# Shaping a minibinder against a response regulator receiver domain

The target, a response regulator receiver domain-containing protein from Roseobacteraceae: MHAAPTSDFPQAWDGEGTVPPVLLLIEDDDCDAAAFLRAFSKAGLKNPVRRVFDGRAALDHLRSRALNDARKVIILLDLNLPRMNGHEFLTELRKDSALRHAAVFVMTTSRDHDDVARAYDRNVAGYIVKDTGTPDLTEFVRFLGDYAGMVLLPNVVVGTEASDGTS

The starting binder, 78 residues long: MSSNEIYLELIEQMVEFFARLLLDPSLTDEEVEEKAEEFMEEIEEDRKKLTPAQRRLLEKKHASYTKFVIRQKRALRQ

The site combined a target helix bearing E139, F140, F143, D146 and Y147 with a strand running through Y127, I128 and V129, and nearby Y120 and A125. The binder met it with helices 1 and 3. All structures and binding changes described here were computed, not measured in a laboratory. Each round mutated the parent sequence, meaning the best binder up to that point.

## The two contact helices

Round 1 combined V15M, L22Q and L23F. V15 had packed on target D146 and Y147, L22 had made a backbone hydrogen bond to target Y120, and L23 had rested on target Y120 and A125. The predicted grip loosened. No reliable pose emerged, so the mutations could not be told apart.

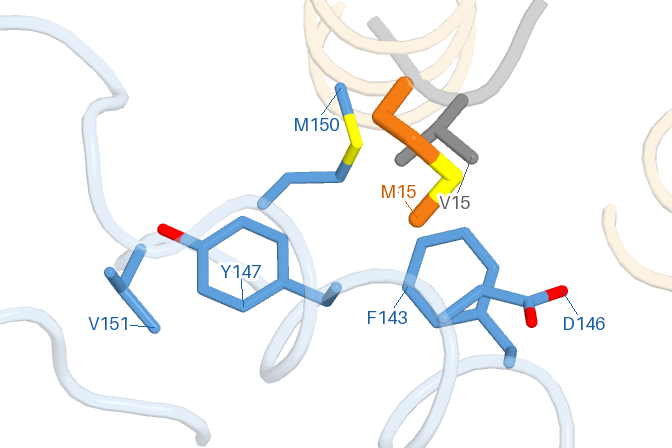
V15M near target F143, D146, Y147 and M150, with the old side chain gray, the new one orange and target residues blue. In every panel, a dashed line is a polar contact in that particular model; some don't hold up in repeat predictions, and the text doesn't count them.

Round 2 made S64L, replacing a serine that grazed target E139. The result was a worse predicted binder, with no dependable placement. Leucine may have been ill suited to this charged edge.

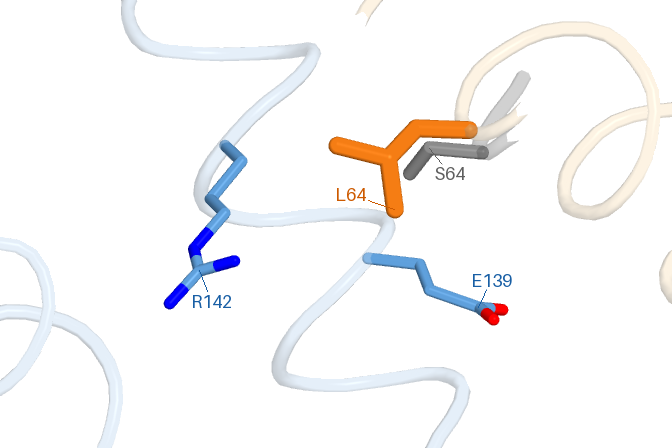
S64L beside target E139 and R142.

Round 3 introduced K67F, A75Q and Q78R. K67 had formed a salt bridge with target E139, A75 had packed on target V129, and Q78 had brushed target R111. The model estimated that binding diminished, and left the pose uncertain. Removing an ion pair and bringing arginine near arginine were both plausible costs.

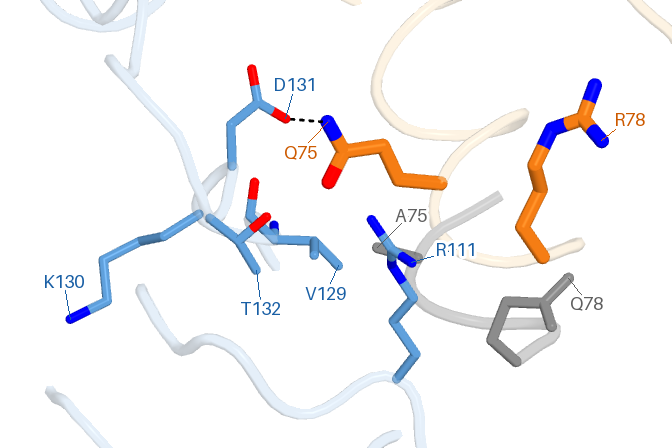
A75Q and Q78R near target R111, V129 and K130.

## The hydrophobic center and its acidic rim

Round 4 paired L8R, at a position without steady target contact, with F68L, whose ring had lain against target I128, E139, F140 and F143. With both built in, the binder was predicted to be a far tighter partner and became the parent sequence. R8 stayed clear of the target, while L68 kept the ring's contacts except I128. Binder Q72 also left I128 and moved its hydrogen bond from the target backbone at V129 to Y127. The smaller leucine may have let helix 3 settle better, although neither mutation was tested alone.

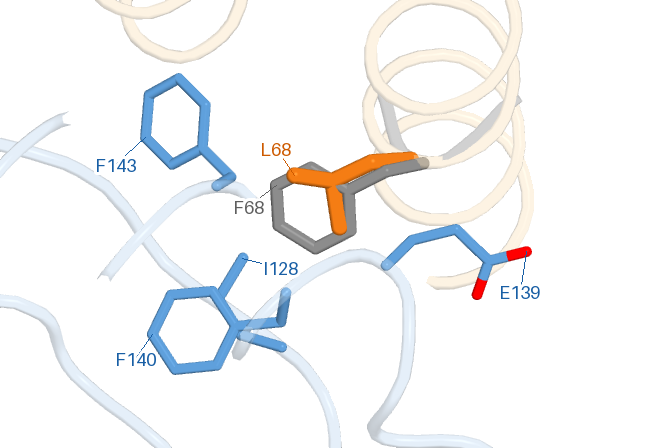
F68L among target I128, E139, F140 and F143, with the old binder laid onto the new pose.

Round 5 tested R71N, where the arginine now formed a salt bridge with target E139. The computed verdict was a loss. N71 made no lasting contact, probably because a short, neutral amide could not replace a long, positive side chain.

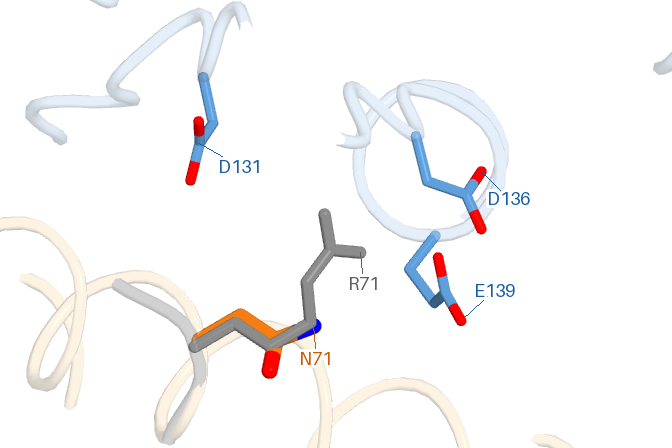
R71N near target D131, D136 and E139.

## Around the target's strand

Round 6 made L23A, trimming the leucine that touched target Y120 and A125. In silico this looked like an upgrade, and it was carried forward. A23 gave up Y120 but still packed on A125, and the two backbones formed a hydrogen bond there. Removing the branched side chain may have allowed a closer approach.

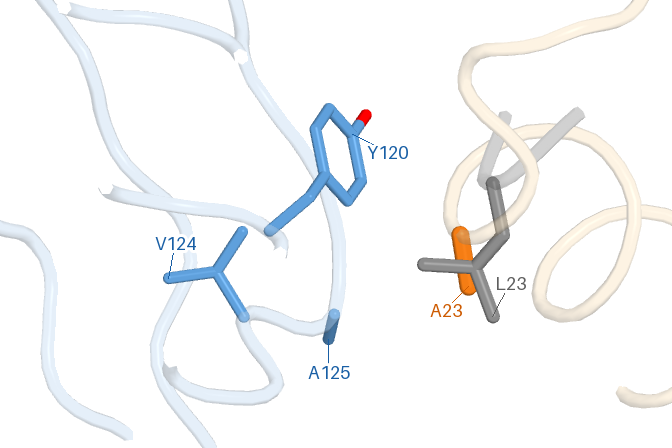
L23A beside target Y120, V124 and A125.

Round 7 altered the binder with E12V and L76R. E12 had packed on target M150, and L76 on target V116 and Y127. The modelled grip slackened greatly. V12 still touched M150, but R76 shifted to target V129 and hydrogen-bonded to the Y127 backbone. Binder Q72 lost its own bond to that backbone, and A23 its bond to target A125. A charge in place of hydrophobic packing may have unsettled the fit.

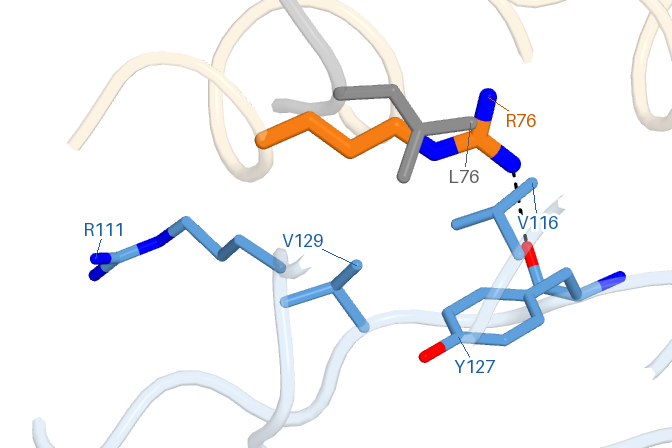
L76R near target R111, V116, Y127 and V129.

Round 8 brought together E12S, L22I and K61S. On the target, E12 had touched M150, L22 had engaged Y120 and F143, and K61 had formed a salt bridge with D146. These changes gave a far worse predicted binder in a shifted pose. I22 kept its contacts and added target G126, but both serines scarcely reached their partners, and the bonds to the target backbone at A125 and Y127 disappeared. Lost anchoring by either long side chain could have contributed.

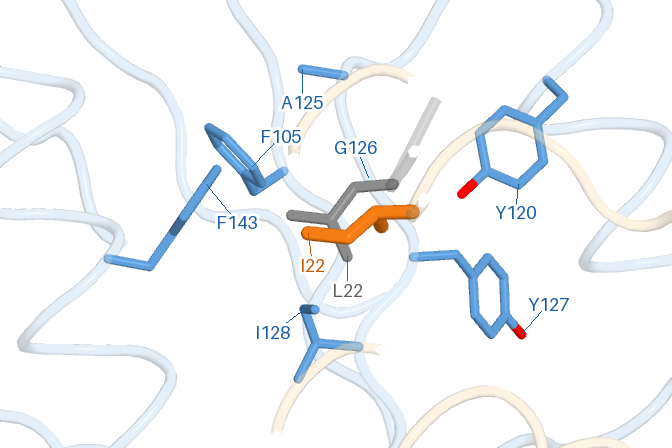
L22I among target Y120, G126, I128 and F143.

## Outside the contact surface

Round 9 made N4D, D29E and L58F, all at positions lacking steady target contact. The model estimated that binding improved, and the variant became the parent sequence. The new residues also stayed off the target. Binder Y65, however, traded its packing on target D146 for packing on R142 and a hydrogen bond to that residue's backbone. The effect was presumably indirect, and the contacts did not reveal which mutation caused it.

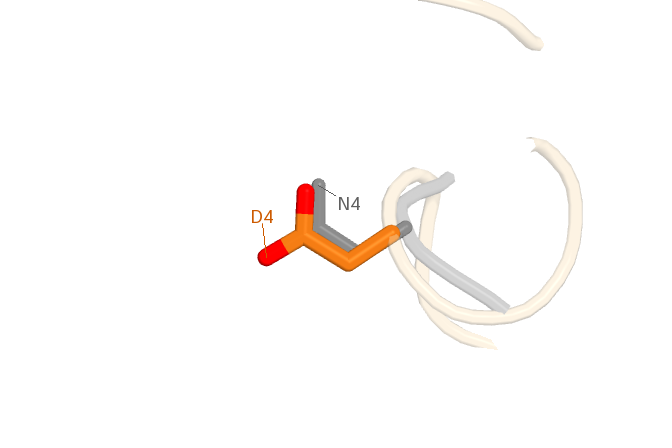
N4D, with no target residue close enough to be drawn.

## The Y120 and Y127 region

Round 10 combined R8I, P25S and Q72K. R8 had no regular partner, P25 had packed on target Y120, and Q72 had hydrogen-bonded to target Y120 and the Y127 backbone. The target was predicted to find this a much looser partner, and no trustworthy pose was obtained. Lysine, unlike glutamine, cannot accept a hydrogen bond with its side chain, which was one possible cause.

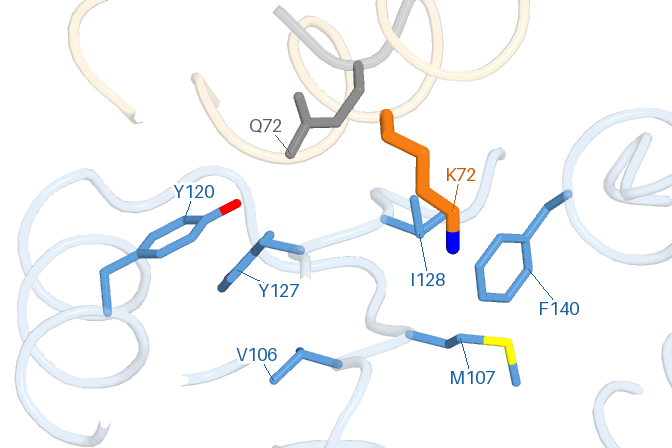
Q72K near target Y120, Y127 and I128, with the variant laid onto the earlier pose.

Round 11 changed the same hydrogen-bonding glutamine alone, through Q72Y. The computed verdict was a large loss. Y72 packed on target I128 and F140 in place of those bonds, while binder K67 and R71 lost their salt bridges to target E139. The ring probably displaced helix 3, costing more than its packing returned.

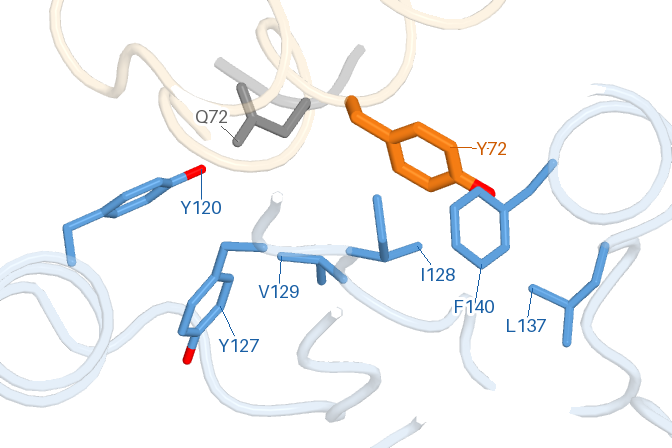
Q72Y among target Y120, Y127, I128 and F140.

Round 12 introduced A19L, L22K and S64D. On the target, A19 had touched Y147, L22 had packed on F143 and bonded through the backbone to Y120, and S64 had lain just within reach of E139. In silico this was a steep downgrade, without a credible complex. Crowding, a charge against an aromatic surface and repulsion between acids were all possible reasons.

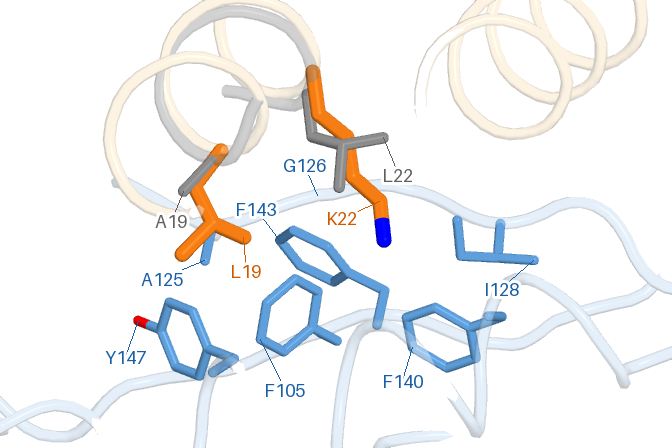
L22K and A19L near target I128, F143 and Y147, with the variant laid onto the earlier pose.

Round 13 made V15T, L22W and A23V. V15 had nestled against target F143, D146, Y147 and M150, L22 against Y120 and F143, and A23 against A125. The predicted hold weakened sharply, and the binder could not be placed with confidence. Added polarity at 15 or added bulk at 22 and 23 may have spoiled the fit.

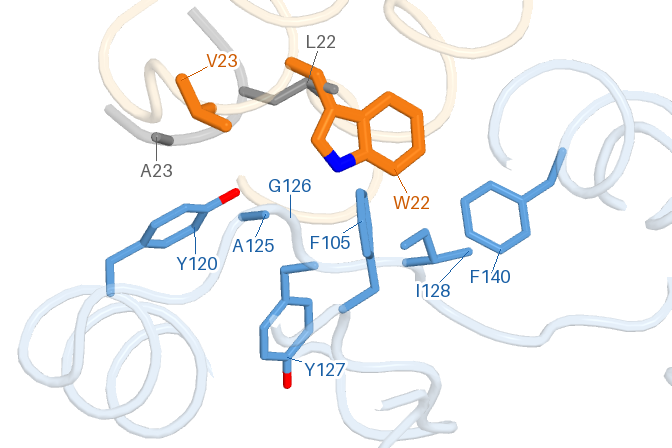
L22W and A23V near target Y120, A125, G126 and I128.

Round 14 paired A23K with Q72Y, changing the residues that bonded to the target backbone at A125 and Y127, respectively. The outcome was a much poorer predicted binder with an unresolved pose. Q72Y had already been costly alone, so little could be concluded about K23.

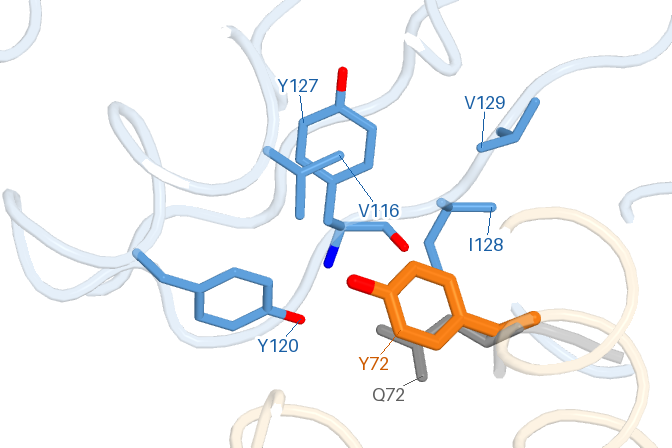
Q72Y near target Y120, Y127 and I128, with the variant laid onto the earlier pose.

## The edges of the site

Round 15 combined S64R, L68I and Q78K. S64 had skimmed target E139, L68 had packed on target E139, F140 and F143, and Q78 had grazed target R111 and H113. The model estimated that binding declined. R64 formed a salt bridge with E139 but sat near positive target R142, while binder K67 lost its bridge and Y65 its R142 contacts. I68 no longer reached F143, and K78 packed on R111 and bonded to its backbone. The new contacts apparently failed to offset those disrupted.

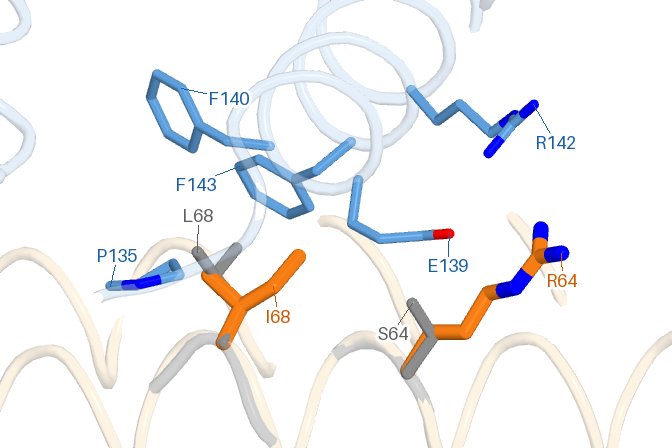
L68I and S64R near target E139, F140, R142 and F143.

Round 16 tested Q78E at the terminal residue that lightly touched target R111 and H113. The binder was predicted to be an essentially unchanged partner, so the parent sequence stayed. E78 formed a salt bridge with R111, and binder R71 gained one with target D136. Exposed ion pairs often yield little because they compete with water, which may have applied here.

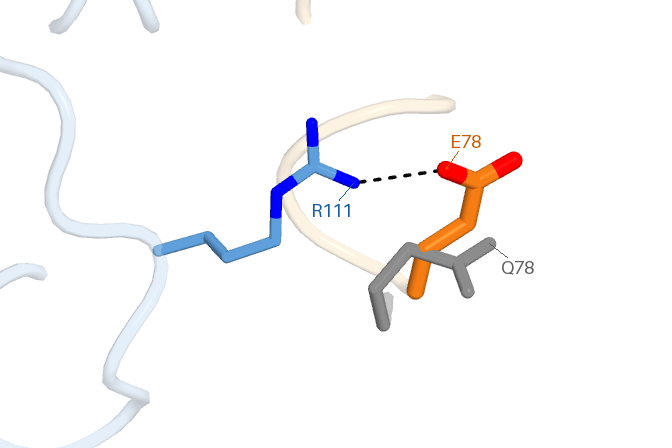
Q78E beside target R111.

Round 17 made A23E, where alanine had packed on target A125 and shared a backbone hydrogen bond with it. The computed verdict was neutral, and A23 was retained. E23 kept the packing without the bond, suggesting that neither the bond nor a tiny side chain was essential.

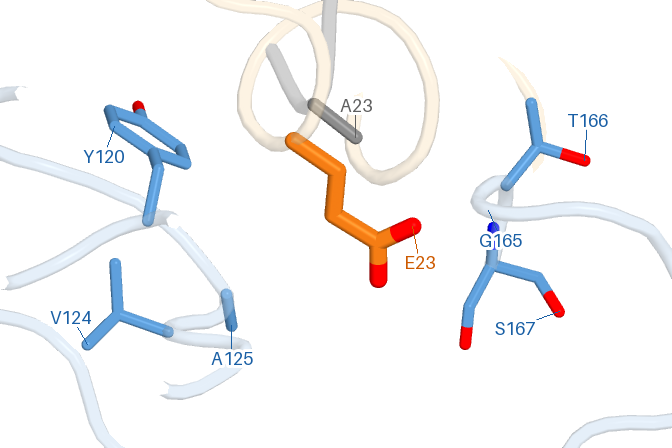
A23E near target Y120, V124 and A125.

## What the target wants

The best design came from round 9 and carried N4D, L8R, L23A, D29E, L58F and F68L. Its interface was modelled with confidence, and its predicted binding was far better than the starting binder's.

Its sequence: MSSDEIYRELIEQMVEFFARLLADPSLTEEEVEEKAEEFMEEIEEDRKKLTPAQRRLFEKKHASYTKLVIRQKRALRQ

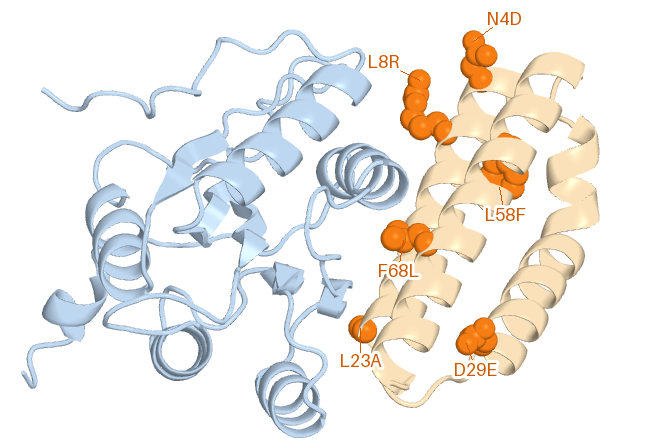
The final complex, with the target pale blue, the binder pale orange and side chains that differ from the start shown as orange spheres.

The predictions favored a compact hydrophobic center, with binder V15, A19, L22 and L68 covering target F140, F143 and Y147, and binder L76 resting on target V116 and Y127. Around it they favored long, positive side chains: binder K61 toward target D146, and K67 and R71 toward target E139. Binder Y65 bridged target R142 and D146, while Q72 supplied an amide for target Y120 and the Y127 backbone.

The clearest evidence came from single mutations. Binder position 23 did better with alanine than leucine and tolerated glutamate, while an extra salt bridge at 78 brought no predicted benefit. The predictions argued against tyrosine at 72, asparagine at 71 and leucine at 64. Less firmly, because other mutations accompanied them, they also disfavored charge at 22 or 76 and phenylalanine or isoleucine in place of L68.